Side-chain replacements in a minibinder against a STAS domain-containing protein

The target is a STAS domain-containing protein from Streptomycetaceae.

Target sequence: MTAPAPVTGGLIHSVTRDPQARTTVVRLHGELDVLTASELIPSLLGLAGEGDHELVLDLSAVGFCDSSGANAFLQVNRRLAAGTRLLLRGVSRQPAKVLRLLGLHRTVPCEFAPPARP

Starting binder sequence: NEDEKRIEKYVKAHLEHYRRNYGEDLSEEEKRKQARAILYQAVSYGARRGISKKDVKKAVKKVAKMIEKDLGIPVSDAFDEAEEYIEELYGDDN

Structure prediction before any mutation:
């Protein structure tokens, strides 16, 4: 049973936990920009289980991410417990370009989305 | 006019956030990376809001000068990249 999603500007769509895999998947949606991204850091850190091996951020419904959003991911990555890794999944075209420009993809594992359909 | 101001406001908010989080001690290399990212993001921001190619180009020229003054570095390379990106996104249909 999933916990109710926190109401923090609507960026967090859902949280799915798999205790046997020690994985928490957080689906995000909307736009991660300078006005919305700062609140995301404490929310994501609060959602990661202390025994988790992975915190997965599903960005497939995120159409815009700027350097403030990328910074939020970097800060989460730095502050997660030593045994927990951060993985970004479903990173679409625009967010992917920003992450590459800033070099974040070299620090945080990223799985990029397939090209957008016509 | 008003669409240009939307992009300008976005960039101003970004520069203020940048100063708060990093202060004034970043290297020129890091500042150049930020200038490239901010201009790319400004173009993307405008395109997602349906702002015309003409207005995005005007706004990008203005915000490039704003970024240059704020960061204290030349931004001509980042500006050129942003103009190429405008052509990529809008092409000839705008």
């Amino acid at each position: 049973m999933t916990a109710p999603a926190p109401v923090t500007g609507g960026l967090i769509h859902s949280v799915t936990r798999d205790p046997q895999a020690r994985t928490t998947v957080v689906r995000l949606h909307g736009e991660l920009d300078v006005l919305t991204a700062s609140e995301l850091i404490p929310s994501l850190l609060g959602l990661a289980g202390e025994g988790d091996h992975e915190l997965v951020l599903d960005l497939s419904a995120v159409g815009f991410c700027d350097s403030s959003g990328a910074n939020a991911f970097l800060q989460v990555n730095r502050r997660l417990a030593a045994g927990t890794r951060l993985l970004l999944r479903g990173v679409s075209r625009q967010p992917a370009k920003v992450l590459r420009l800033l070099g974040l993809h070299r620090t945080v594992p990223c799985e990029f989305a397939p090209p957008a359909r016509p | 006019n008003e669409d240009e101001k939307r992009i300008e406001k976005y960039v101003k908010a970004h520069l203020e956030h940048y100063r708060r989080n990093y202060g004034e001690d970043l290297s020129e290399e890091e500042k150049r990376k930020q200038a490239r990212a901010i201009l790319y993001q400004a173009v993307s921001y405008g395109a997602r809001r349906g702002i015309s190619k003409k207005d995005v180009k005007k706004a990008v020229k203005k915000v490039a000068k704003m970024i240059e003054k704020d960061l204290g570095i030349p931004v001509s390379d980042a500006f050129d990249e942003a103009e190429e990106y405008i052509e990529e996104l809008y092409g000839d249909d705008n």

All structures and effects on binding described here come from computational prediction, not from laboratory measurement.

The first variant makes the replacement Y10I in helix 1 of the binder, where the tyrosine forms a hydrogen bond to the target's D66. It shows reduced predicted binding, and the starting design remains the reference. The model cannot place this variant on the target with confidence. Isoleucine lacks both the hydroxyl and the reach of tyrosine, so losing the link to D66 is a plausible cause.

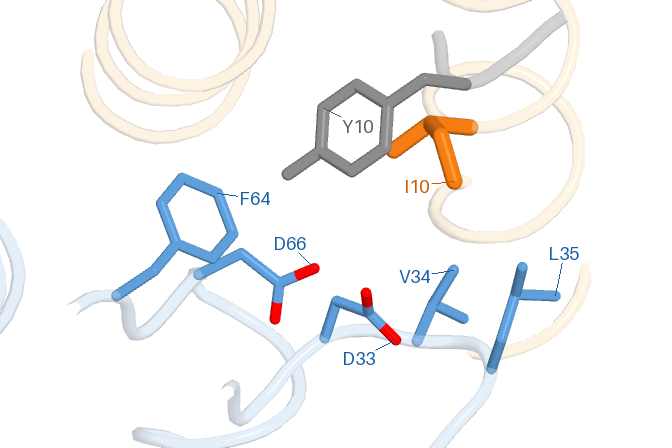
Y10I near target residues V34, F64 and D66, with the old side chain in gray, the new one in orange and the target's residues in blue. Only one of the repeated predictions is pictured each time, with dashes for its possible hydrogen bonds; the description keeps to bonds found in a majority of the models.

R36E reverses the charge of a helix 2 residue that rests against the target's L101. With this replacement, the binder is predicted to bind much like the reference, which stays in place. Glutamate still touches L101, although hydrogen bonds elsewhere, to the target's N71 and G63 backbone, are lost. The leucine contact probably uses the side chain's carbon stem, whatever the charge at its tip.

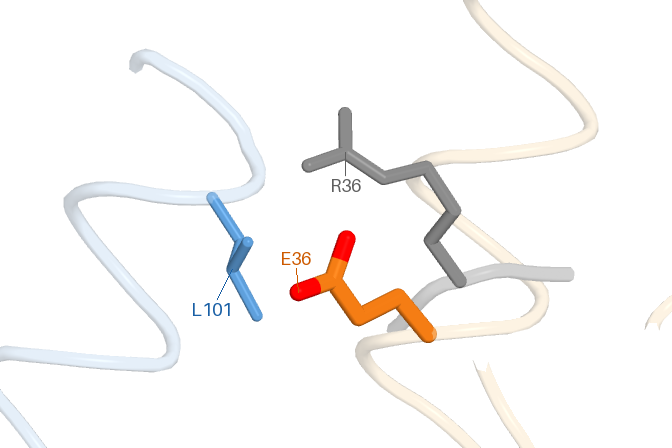
R36E beside the target's L101.

Y85E alters a helix 4 tyrosine that only grazes the target's Q94. It is expected to improve binding greatly, and the variant becomes the reference. The glutamate forms a salt bridge with the target's R93, while the binder's S44 gains a hydrogen bond to Q94 and its A37 meets L101. The likely explanation is that a poorly used ring gives way to a charge that complements the nearby arginine.

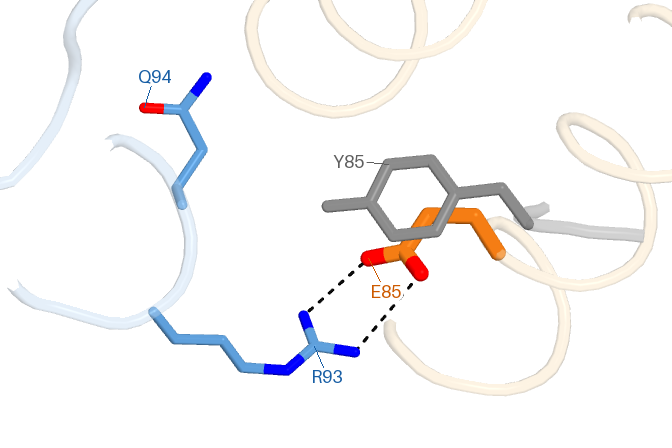
Y85E with the target's R93 and Q94.

Q34V/S44L/E88V exchanges three polar residues for hydrophobic ones. In helix 2, Q34 lightly touches the target's L102, and S44 lies against F64 and Q94, hydrogen bonding to the latter. In helix 4, E88 has only marginal contact with the target's R93. In silico, the combination should lower affinity sharply, and it is discarded. No reliable bound arrangement emerges. Leucine may crowd the space that serine occupies, but the three effects cannot be separated.

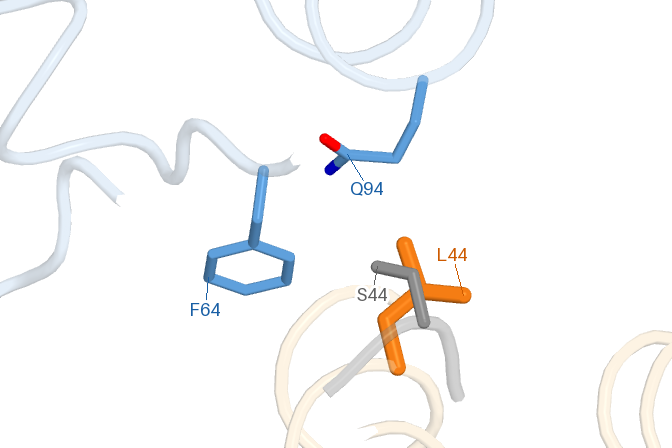
The S44L replacement with the target's F64 and Q94.

A37R/R48N/R49F changes three residues in helix 2. A37 sits against the target's L101 and L102, R48 lies along E31, G63 and F64, and both arginines form salt bridges with the target's E31. Predicted binding is severely impaired, so the reference is kept. The position of this variant on the target is too uncertain to assign contacts. Removing both positive partners of E31 could be costly, as could placing a long, charged side chain against two leucines.

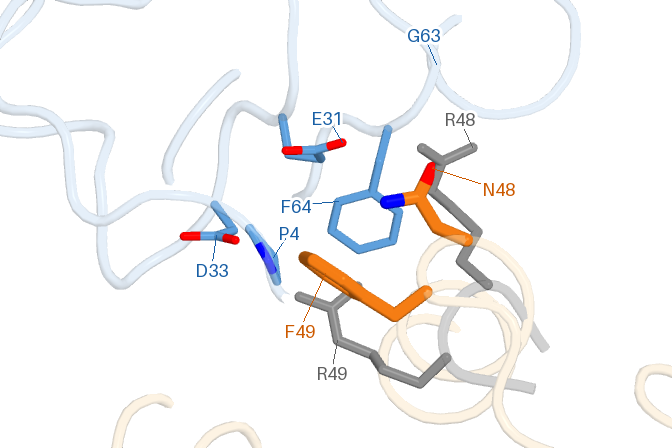
R48N and R49F near the target's E31, G63 and F64.

H14L replaces a helix 1 histidine that contacts the target's D66 and hydrogen bonds to both D66 and S67. The binder bearing it is modelled to engage the target about as tightly as the reference does, and the replacement is not adopted here. Leucine keeps the packing against D66 without the hydrogen bonds. Meanwhile the binder's H17 settles against S67 and N71, and its Y18 bonds to S67, which may compensate.

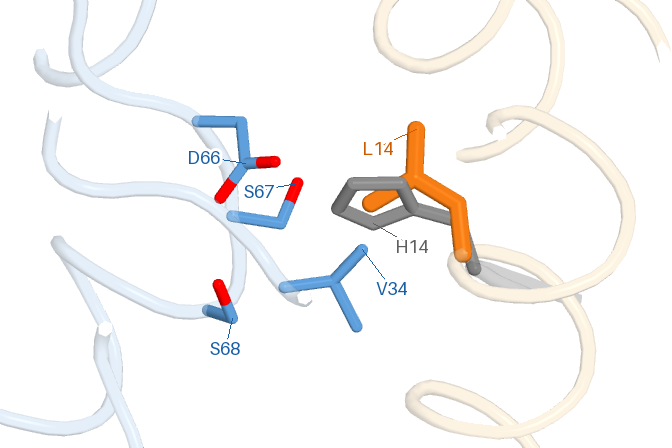
H14L with the target's V34, D66, S67 and S68.

S44I changes the helix 2 serine that touches the target's F64 and hydrogen bonds to Q94. This variant shows reduced predicted binding and is set aside. Isoleucine touches both residues but cannot make the hydrogen bond. Despite a new salt bridge from the binder's E85 to the target's K97, its helix 2 residues A37, Y45 and R48 each lose some packing. This suggests that the larger side chain disturbs the seating of the helix.

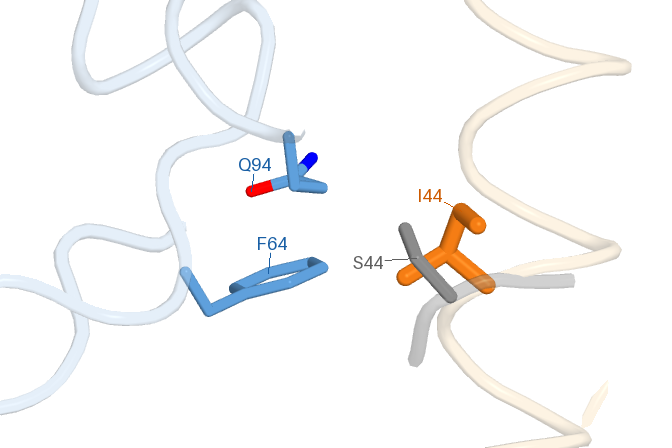
S44I beside the target's F64 and Q94.

H17W enlarges a helix 1 residue that only brushes the target's V34, S68 and N71. With tryptophan in place, the design is predicted to be a stronger binder, and it becomes the reference. The new ring packs against all of these residues and S67 as well. Its broad face probably covers a patch that histidine is too small to fill.

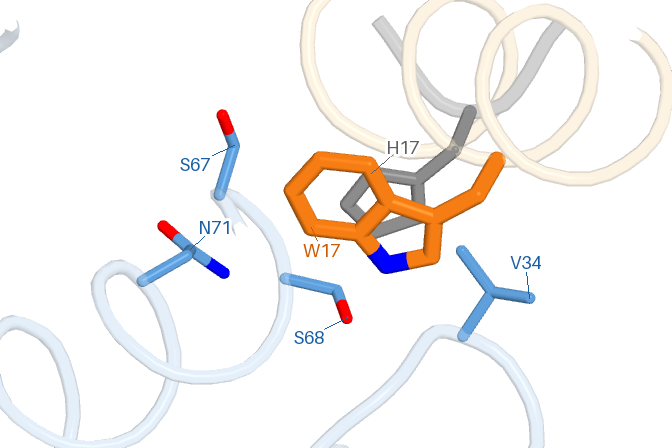
H17W among the target's V34, S67, S68 and N71.

Q41A shortens a helix 2 glutamine that contacts the target's D66 and V98 and hydrogen bonds to the side chain and backbone of S67. It is expected to improve binding and is carried forward in a new reference. Alanine gives up those contacts and touches the target's F64 instead. The binder's H14 picks up a bond to the S67 backbone, while its S44 loses the one to Q94. Glutamine may be an awkward fit here, with hydrogen bonds that do not repay the cost of burying its polar end.

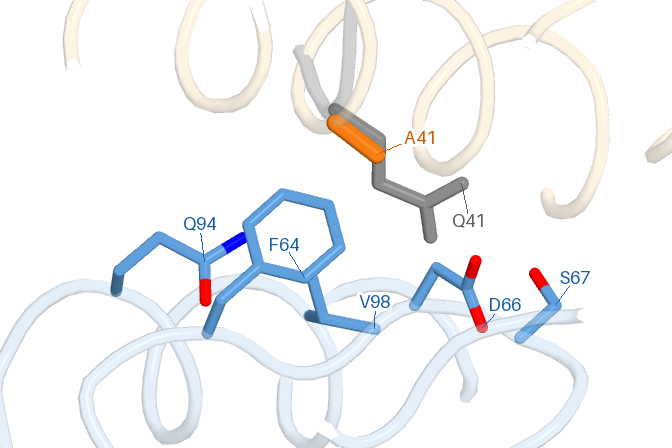
Q41A with the target's F64, D66, S67, Q94 and V98.

S44T adds a methyl group to the binder's serine, which now rests against the target's F64 and Q94 without a hydrogen bond. In silico, it should not appreciably alter affinity, and the reference stands. Threonine bonds to Q94 and packs against it, but no longer touches F64. It appears small enough for the site, and the gain and loss may offset each other.

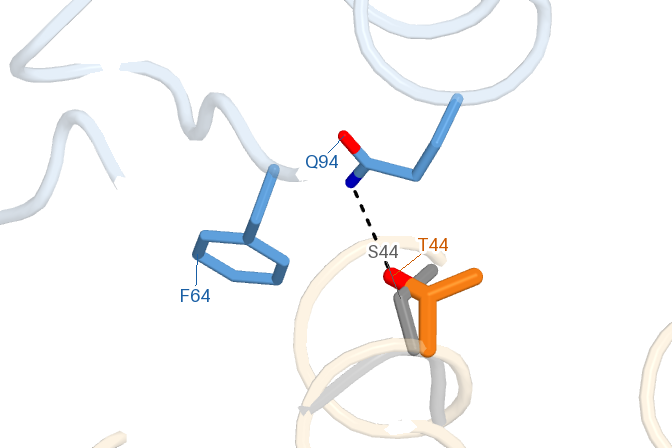
S44T beside the target's F64 and Q94.

H14L/S44T/Y45K combines a replacement in helix 1 with two in helix 2. In the reference, H14 touches the target's V34, D66 and S67 and bonds to the S67 backbone. S44 touches the target's F64 and Q94, and Y45 also lies on F64. Predicted binding is improved, and all three replacements enter the reference.

L14 keeps only the D66 contact, and T44 bonds to Q94. K45 stays against F64 while forming salt bridges with the target's E31 and D33, and the binder's E85 reaches the target's K97. Lysine is an appealing explanation, since its stem can pack on a ring while its tip meets acidic residues, and the other two replacements have little effect singly. However, Y45K is not tested alone, so the gain belongs to the combination.

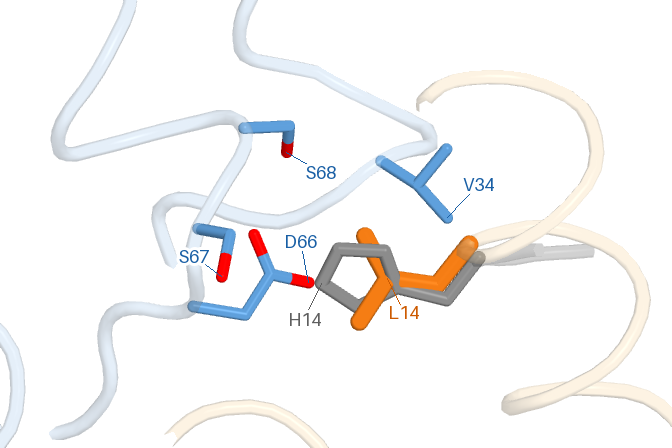
The H14L replacement with the target's V34, D66, S67 and S68.

Y10W/A41L/R49Q also spans helices 1 and 2. Y10 lies against the target's V34, F64 and D66 and hydrogen bonds to D66, A41 touches F64, and R49 forms a salt bridge with E31. This variant is modelled to engage the target far less tightly than the reference does, and it is dropped. W10 adds contact with the target's L35 but loses the hydrogen bond, L41 extends to D66 and V98, and Q49 makes no consistent contact. The wider packing may fail to offset the lost polar interactions, or it may reflect crowding. No single replacement can be blamed.

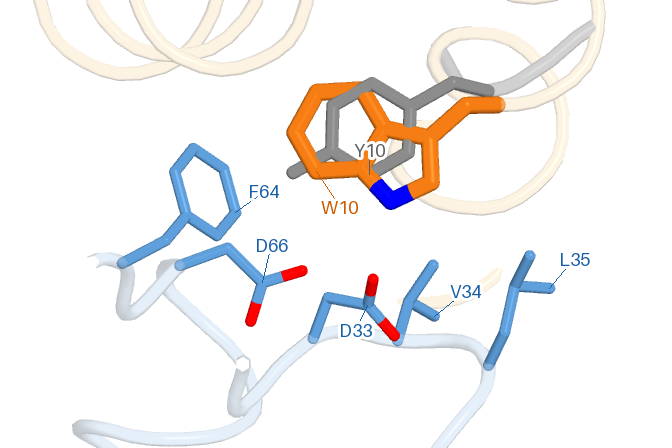
The Y10W replacement near the target's V34, L35, F64 and D66.

R36K puts a different basic residue in place of the helix 2 arginine that leans on the target's L101. The variant shows essentially unchanged predicted binding, and arginine is retained. Lysine makes the same contact. As with glutamate, a carbon stem seems to be sufficient.

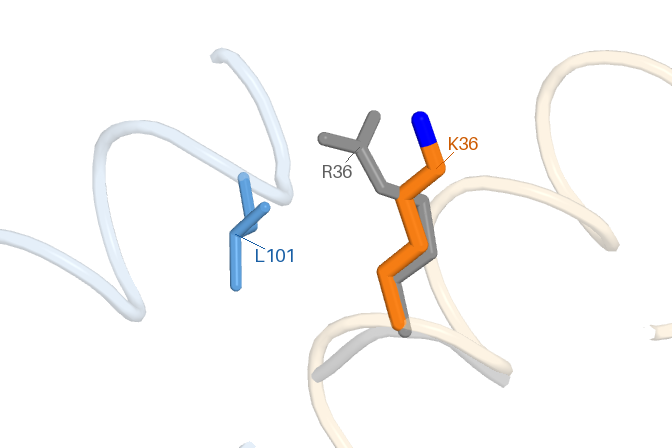
R36K beside the target's L101.

Y40Q replaces a helix 2 tyrosine that lies across the target's Q94, K97, V98 and L101. With glutamine here, the design is predicted to be a much weaker binder, and the reference is kept. Q40 still touches K97 and L101 but loses Q94 and V98, and the binder's T44 no longer bonds to Q94. A narrow, polar side chain probably cannot cover this partly hydrophobic helical surface as a ring does.

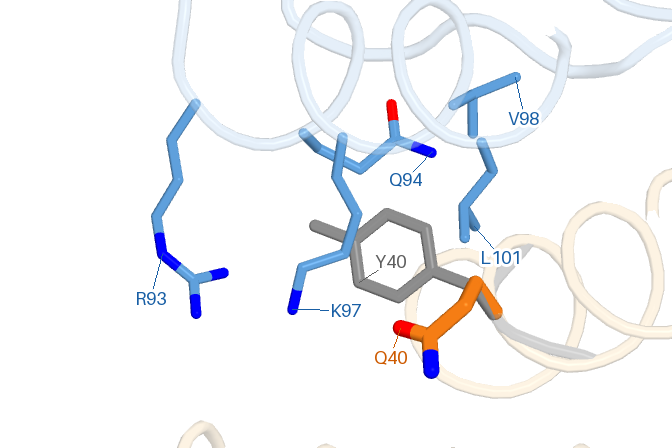
Y40Q with the target's Q94, K97, V98 and L101.

L89T changes a helix 4 leucine that scarcely reaches the target's R93. It is expected to leave binding about as it is, and is not adopted. Threonine makes no persistent contact with the target, which suggests that this peripheral position contributes little.

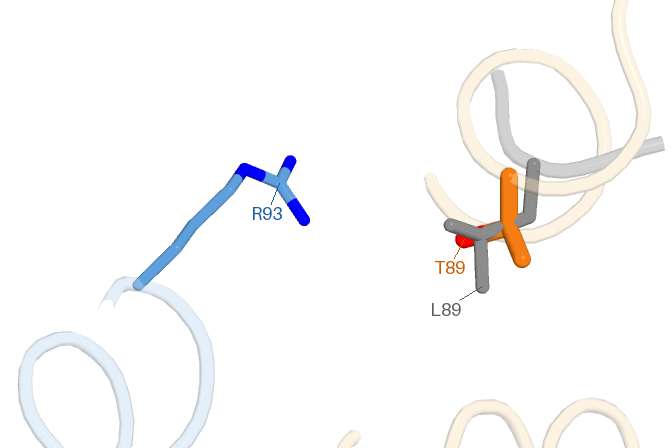
L89T near the target's R93.

T44R introduces a long, charged side chain where the binder's threonine touches and hydrogen bonds to the target's Q94. In silico, it should lower affinity, so threonine stays. Arginine packs on Q94 without the hydrogen bond, and the binder's E85 loses its salt bridge with the target's K97. Together with the isoleucine result, this suggests limited room at position 44. Positive charge may also be unwelcome near the target's R93 and K97.

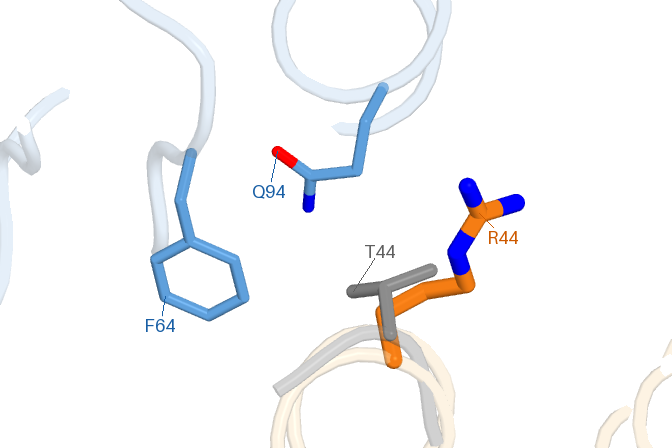
T44R beside the target's F64 and Q94.

The best design overall carries H14L/H17W/Q41A/S44T/Y45K/Y85E. Its interface is modelled with confidence, and it is predicted to bind far better than the starting design.

Final binder sequence: NEDEKRIEKYVKALLEWYRRNYGEDLSEEEKRKQARAILYAAVTKGARRGISKKDVKKAVKKVAKMIEKDLGIPVSDAFDEAEEEIEELYGDDN

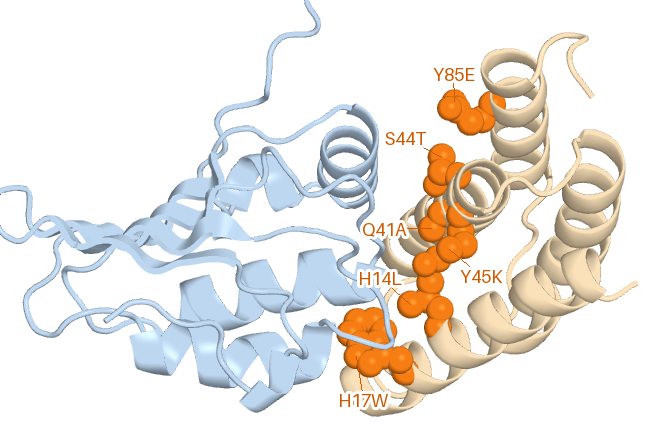
The whole final complex, with the target in pale blue, the binder in pale orange and side chains that differ from the start as orange spheres.

For this target, the predictions favor aromatic rings in the binder at position 40, against the target helix bearing Q94, V98 and L101, and at position 17, where tryptophan covers V34, S67, S68 and N71. They also favor keeping tyrosine at position 10 to bond with the target's D66. Near the target's F64 and Q94, small binder residues fare best: alanine at 41, and serine or threonine at 44.

The preferred charges complement those of the target. The binder's E85 pairs with R93 and K97, assisted at R93 by E88. Its K45, R48 and R49 face the acidic patch at E31 and D33, although these basic positions are tested only in combinations. Binder positions 14, 36 and 89 tolerate the replacements tried. The predictions argue against bulky side chains at 44, against losing the tyrosines at 10 and 40 and, less certainly, against enlarging A37 or A41 or removing the positive charges that face the target's E31.